The target was an SgcJ/EcaC family oxidoreductase from Actinomycetes.

Target sequence: MSTREQDIAAIERLVRDAARLQSDVDGFTGLLTEDAVIVNFGGRVVRGRAEIAEAMRQALASPLADVITENELEDIRFPRPDVALVGFVKHVSDRRDPKVRGAELEQRGRSTFVLVKEDGRWLVSYAQTTPIRA

Starting binder sequence: RRRRRRRFGGFSEEEEEMLQMLEDLLEKLYKFNFDPEVVERFIDLIEDFMKNGKVSDELLKFIIEVFSI

This is the structural model for those sequences.
Amino acid sequence: MSTREQDIAAIERLVRDAARLQSDVDGFTGLLTEDAVIVNFGGRVVRGRAEIAEAMRQALASPLADVITENELEDIRFPRPDVALVGFVKHVSDRRDPKVRGAELEQRGRSTFVLVKEDGRWLVSYAQTTPIRA
Amino acid sequence: RRRRRRRFGGFSEEEEEMLQMLEDLLEKLYKFNFDPEVVERFIDLIEDFMKNGKVSDELLKFIIEVFSI
């Protein structure tokens, strides 16, 4: 497997892990650089791995604990060997009621990760989501 | 046939905890300097929670949009 093929596979796993670990603060923040920045659906900016962890703990103490996130990968680009731009669609749905999750409560956003490779690992340095209106 | 009732007895412990969490989130909106219209909508959704005793679909959608990571 080539270095490029290995990088693509690792990034695909990272995008899946970002959704899978949404309720695992240590696991999710382990995907981030120490100085990572996340800009959420609503334009809130959280700077730094520790600050992101705290924001996640607060969110998980709210009704957000009952949502499901799925990431639909769209493309991966490498402007530099150690920098990747990843585009995906984030699907956020309500776990509470199957009748509602596929209609009014599904939210979608087009997300971008800026990844950097540090010591052989791809990490999220910057993430931003733009809401998709239907 | 709606389960309308909380007018005279106040909230359960679970409802009081949820209201406190919603008020904490409202304070964060002020801290983040969101547009007044966004803040007013959240206040309306919190008032709806106070009347009905549950998190509405619209309140959850707002929380996802503003507070999710």

All structures, and the effects of every sequence change, were inferred from computational predictions rather than measured.

## S68E

Binder S68, in the loop after helix 3, made a backbone hydrogen bond to target N40. The predicted interaction between the target and the S68E variant was essentially unaffected, and the parent sequence was retained. The glutamate kept that bond, lay against target F41 and L64, and formed a salt bridge with target K90. These added contacts did not explain the lack of a gain.

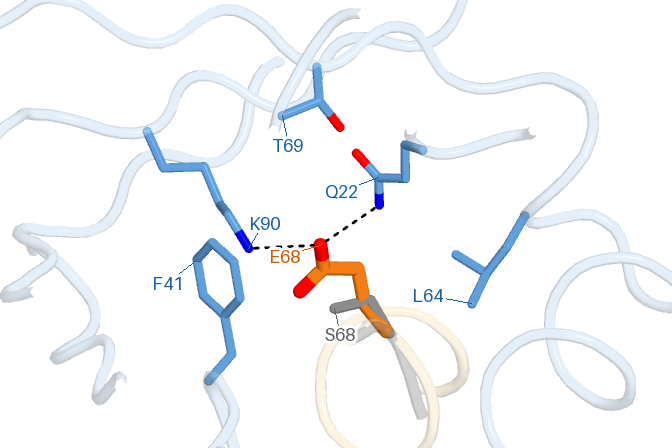
S68E near target F41, L64 and K90, with the old side chain in gray, the new one in orange and target residues in blue. The close-ups each come from a single predicted structure, whose polar contacts are dashed; the discussion ignores those that don't recur across predictions.

## D57N and K61R

In binder helix 3, D57 paired with target R96 but lay near the like charge of target D94, while K61 rested on target Q107. With D57N and K61R, predicted binding improved, and this variant became the parent sequence. N57 hydrogen-bonded to the backbone of target A103, and R61 lay against target L105. Relief of the repulsion may have outweighed the lost salt bridge, although neither replacement was tested alone.

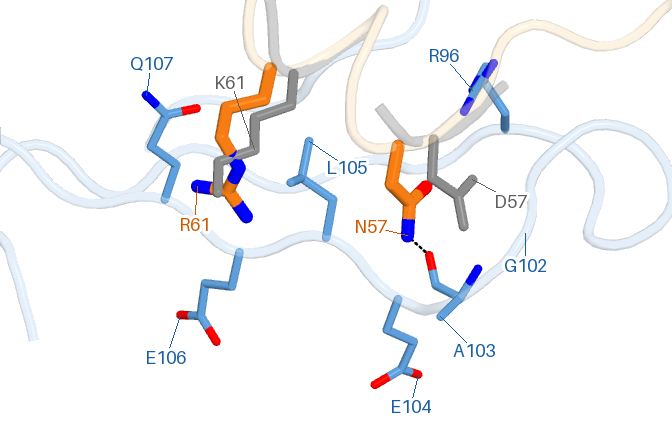
D57N and K61R near target R96, A103, L105 and Q107.

## F34I and E65A

Binder loop residue F34 grazed target G42 and R44. Binder E65, in helix 3, rested on target F41 and made backbone hydrogen bonds to target N40 and G42. With F34I and E65A, the binder was predicted to grip the target less well, and both were discarded. No reliable bound arrangement emerged, so the loss could not be traced to particular contacts.

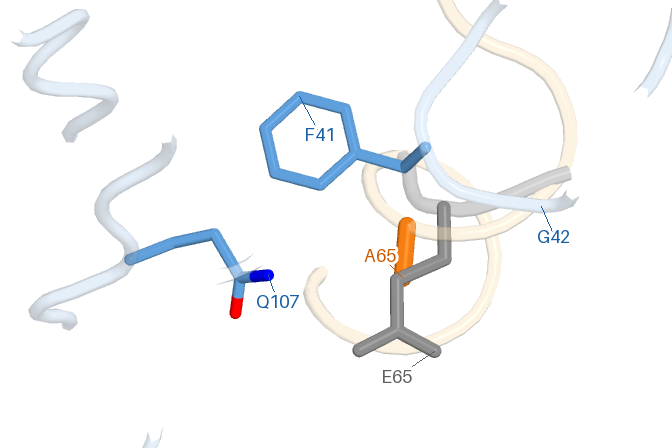
E65A near target F41, G42 and Q107.

## M18T

M18, in binder helix 1, lay against target P63. The M18T variant was predicted to be a weaker binder than the parent sequence and was set aside. Threonine made no consistent contact with the target, probably because its short, branched side chain could not reach the proline ring.

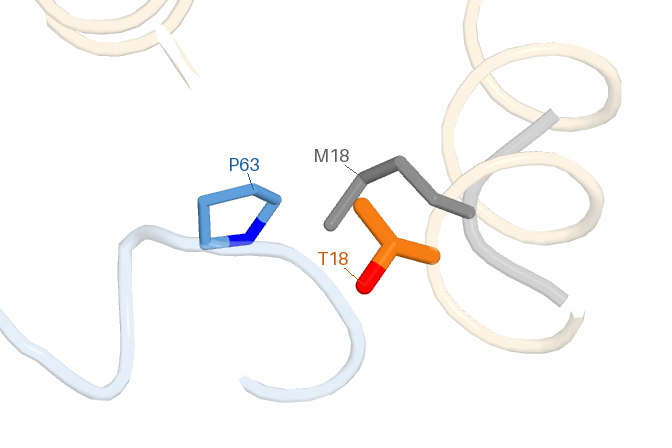
M18T beside target P63.

## I63V and E65R

In helix 3, binder I63 touched target P63 and L64, while binder E65 met the target's N40 to G42 segment. Together, I63V and E65R seemed unfavorable to predicted binding, and neither was kept. Valine retained only the contact with target L64. Arginine preserved both backbone bonds but rested on target P131 instead of F41. Poorer packing at either position could have been responsible.

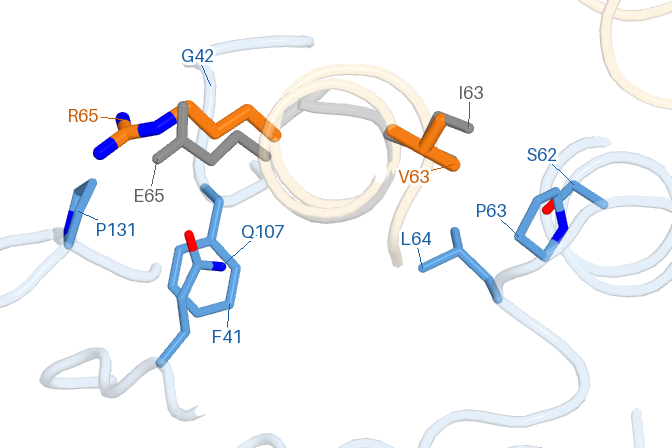
I63V and E65R near target F41, P63, L64 and P131.

## F32E and S68H

F32, in binder helix 1, lay against target R44, and binder S68 offered only its backbone bond to target N40. The predicted interaction benefited from F32E and S68H, and both entered the parent sequence. E32 formed a salt bridge with the arginine. H68 kept the backbone bond, added hydrogen bonds to target Q22 and T69, and nestled against target T69 and V92. Charge pairing and a polar ring suited to a partly polar site were both plausible sources of the gain.

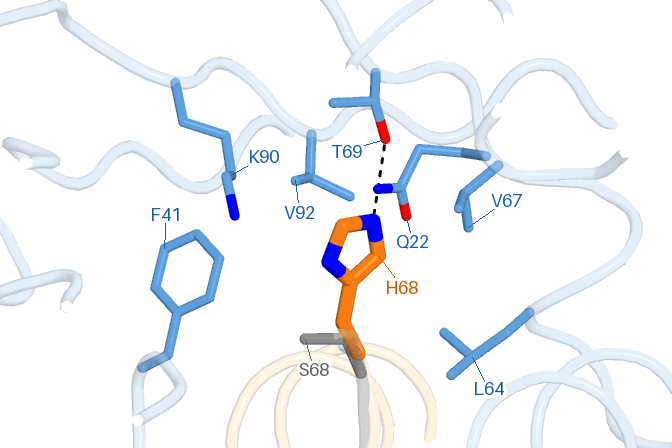
S68H near target Q22, T69 and V92.

## I64E and H68F

Binder I64, in helix 3, sat among target L64, V67, V92 and Q107, while binder H68 hydrogen-bonded to target Q22 and T69. With I64E and H68F, predicted binding deteriorated sharply, and the parent sequence stood. Glutamate touched only L64 and V92 of that target cluster. Phenylalanine found packing partners but lost both side-chain hydrogen bonds. A charge in a hydrophobic patch and a ring without polar atoms may each have been costly.

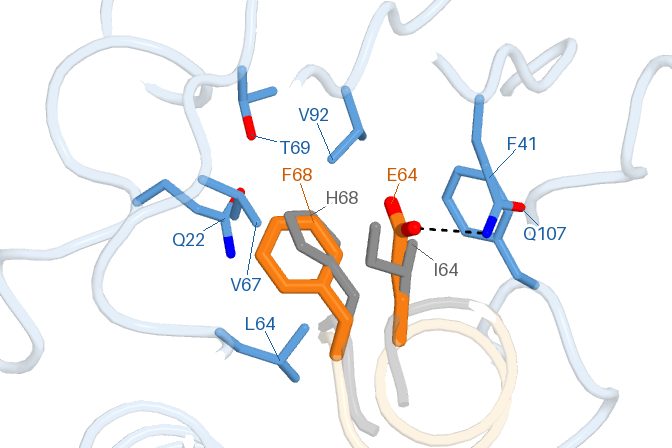
I64E and H68F near target Q22, L64, V67, T69 and V92.

## K28V

K28, in binder helix 1, touched target Q58 and lay close to the positive charge of target R44. With K28V, the binder was predicted to grip the target better, and the replacement was carried forward. Valine kept the Q58 contact, and binder M21 regained contact with target S62. Removing the repulsion beside the arginine, while preserving packing, was the likely benefit.

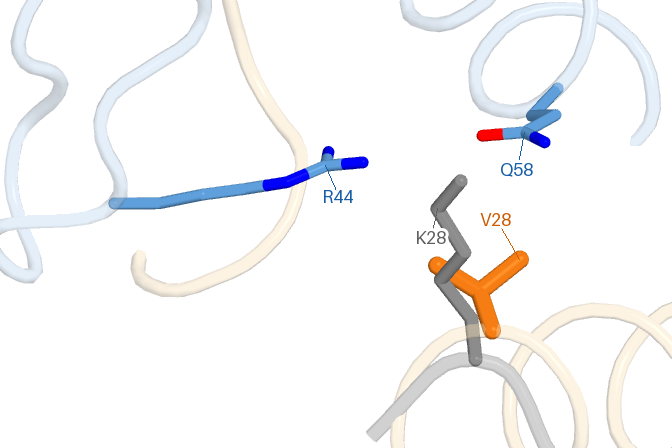
K28V near target R44 and Q58.

## L25K and E65Y

L25, in binder helix 1, rested on target S62, and binder E65 on target F41. The variant carrying L25K and E65Y was the weaker binder in the prediction and was not adopted. K25 hydrogen-bonded to target S62 and the backbone of target Q58. Y65 kept the existing contacts and added target P131, while binder R61 left target L105. The contacts offered no clear explanation, though partly shielding a lysine from water may have carried a cost.

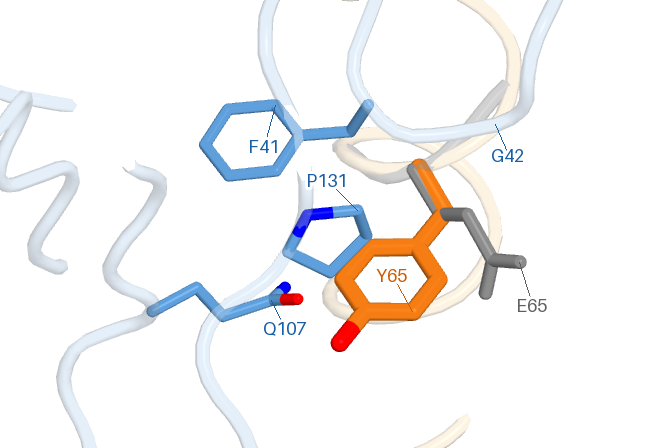
E65Y near target F41, G42 and P131.

## I63P

Binder I63 spanned target P63 and L64 from within helix 3. Placed in the parent sequence, I63P appeared strongly unfavorable to modelled binding and was rejected. The proline touched only target L64, and binder M18, M21 and L25 each lost a contact along target A61 to P63. Because proline lacks a backbone amide hydrogen, it may have distorted helix 3 and shifted helix 1 in turn.

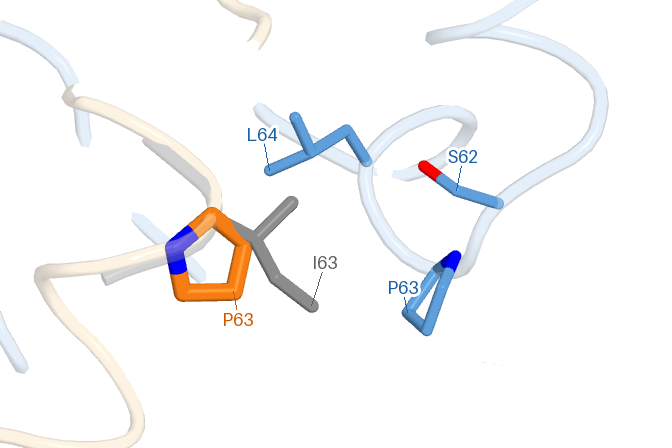
I63P near target S62, P63 and L64.

## L25E and E32R

In binder helix 1, L25 touched target S62 and E32 paired with target R44. The predicted interaction suffered greatly with L25E and E32R, so the parent sequence was unchanged. R32 had no stable target contact, and E25 took over the salt bridge in an altered pose. Reversing the charge at position 32 probably repelled the arginine, and the relocated ion pair did not compensate.

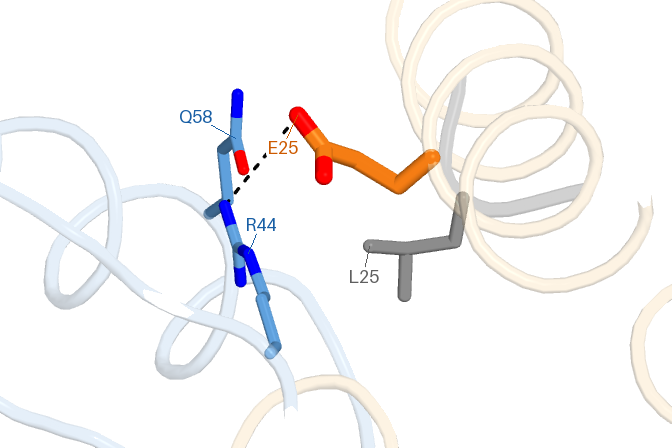
L25E near target R44 and Q58, with the old binder laid onto the new pose.

## R61M and F67S

In helix 3, binder R61 lay against target L105, while binder F67 only skimmed target N40, R44, A59 and L64. With R61M and F67S, predicted binding fell steeply, and both were dropped. M61 merely brushed target E104 and Q107, S67 remained marginal, and binder L25 and I64 each lost a contact. Besides the cost of leaving target L105, removing the aromatic ring may have weakened the binder's own packing.

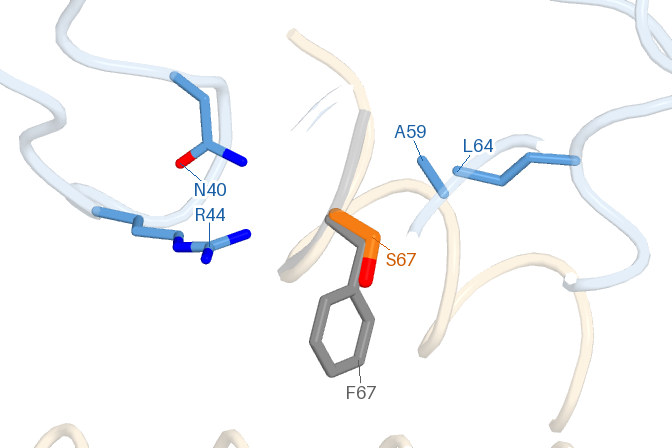
F67S near target N40, R44, A59 and L64.

## H68G

Binder H68 hydrogen-bonded to target Q22 and T69 and touched target L64, T69 and V92. With H68G, the binder's predicted grip was poorer, and histidine was retained. Glycine preserved only the backbone bond to target N40. This single replacement suggested that the histidine side chain itself contributed, although glycine's flexibility may also have loosened the loop.

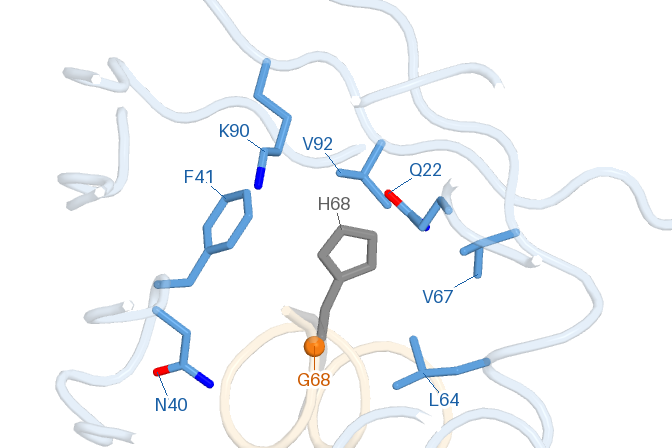
H68G near target Q22, N40, L64 and V92.

## M18W and F67M

Binder M18 rested on target P63, and binder F67 had only glancing target contacts. The variant with M18W and F67M was predicted to be a much weaker binder and was discarded. W18 still touched the proline, and M67 reached target Q58 and A59, but binder L25 and F34 lost their hold on target S62 and R44. Tryptophan's bulk or the missing phenylalanine ring may have disturbed the fit.

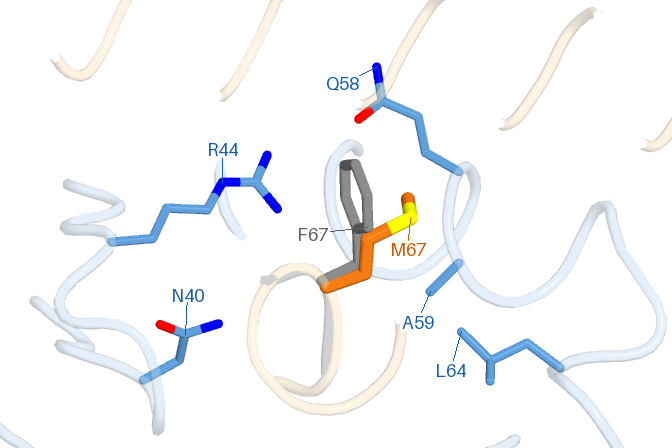
F67M near target Q58, A59 and L64.

## E32L and I69Y

Binder E32 paired with target R44, and the binder's terminal I69 sat against target I38, A55 and M56. The combination of E32L and I69Y seemed highly unfavorable to predicted binding and was not kept. L32 scarcely reached the arginine. Y69 lost target M56, though it added packing on target N40 and V46 and a hydrogen bond to R44. Either the missing salt bridge or a ring ill suited to the isoleucine's site could have accounted for the decline.

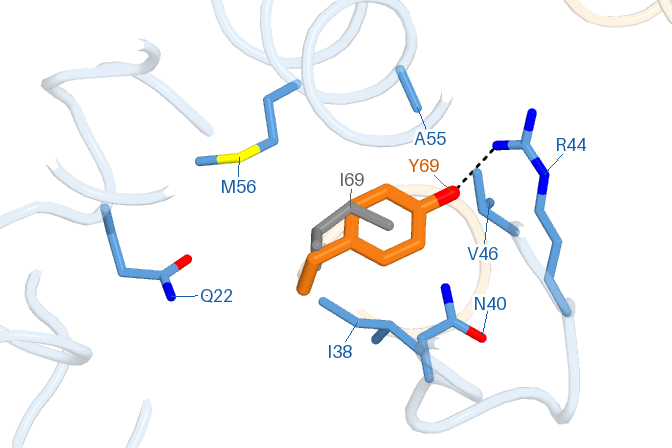
I69Y near target I38, R44, V46, A55 and M56.

## M21E and V55L

M21, in binder helix 1, touched target A61 and S62, while binder loop residue V55 hardly reached target P63. The predicted interaction benefited from M21E and V55L, and both were adopted. E21 kept the methionine's partners, and L55 settled against the proline. Leucine's longer reach offered a plausible reason, but the two effects were not separated.

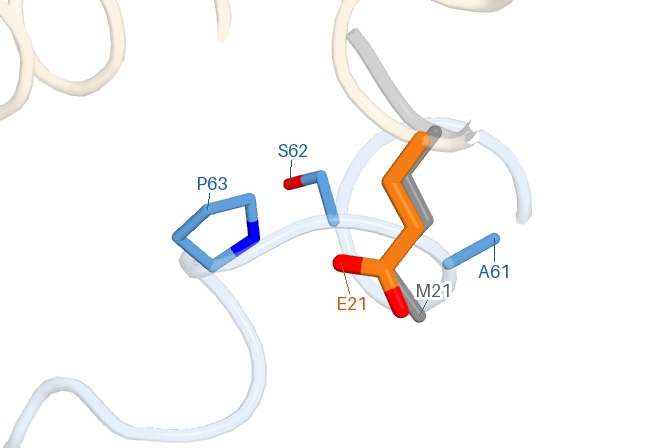
M21E near target A61, S62 and P63.

## The final design

This last variant was the best overall, with a confidently modelled interface and far better predicted binding than the starting design. It carried M21E, K28V, F32E, V55L, D57N, K61R and S68H.

Final binder sequence: RRRRRRRFGGFSEEEEEMLQELEDLLEVLYKENFDPEVVERFIDLIEDFMKNGKLSNELLRFIIEVFHI

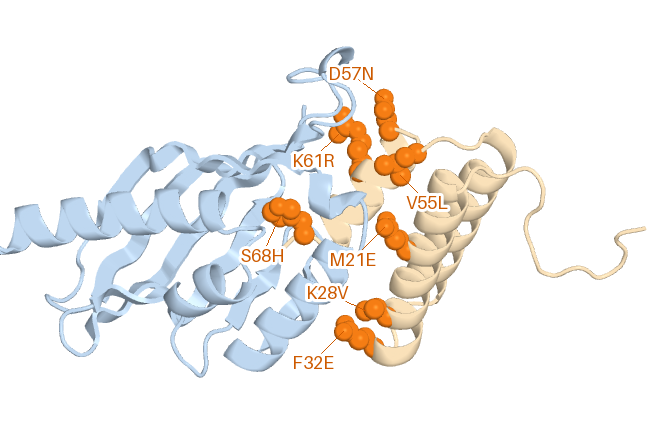
The final complex, with the target in pale blue, the binder in pale orange and side chains that differ from the start as orange spheres.

## What the target favored

The predictions favored hydrophobic side chains around target P63 and L64, supplied by binder M18, L55, I63 and I64, with I64 also reaching target V67 and V92. Binder L25 covered target S62, and I69 fitted against target I38, A55 and M56. At the binder's end, E65, V66 and H68 made backbone bonds to target N40, with E65 also bonding to G42. Histidine at 68 combined packing with hydrogen bonds to target Q22 and T69.

Near target R44, the predictions favored an acidic binder residue at 32 and a neutral one at 28. Near target D94 and L105, they favored neutral N57 together with R61.

The changes to avoid on single-replacement evidence were threonine at binder position 18, proline at 63 and glycine at 68. Paired replacements argued more tentatively against charge at 25 or 64, tyrosine at 69, and the loss of E32, E65 or F67, even though F67 hardly touched the target. Additional contacts alone did not reliably improve predicted binding.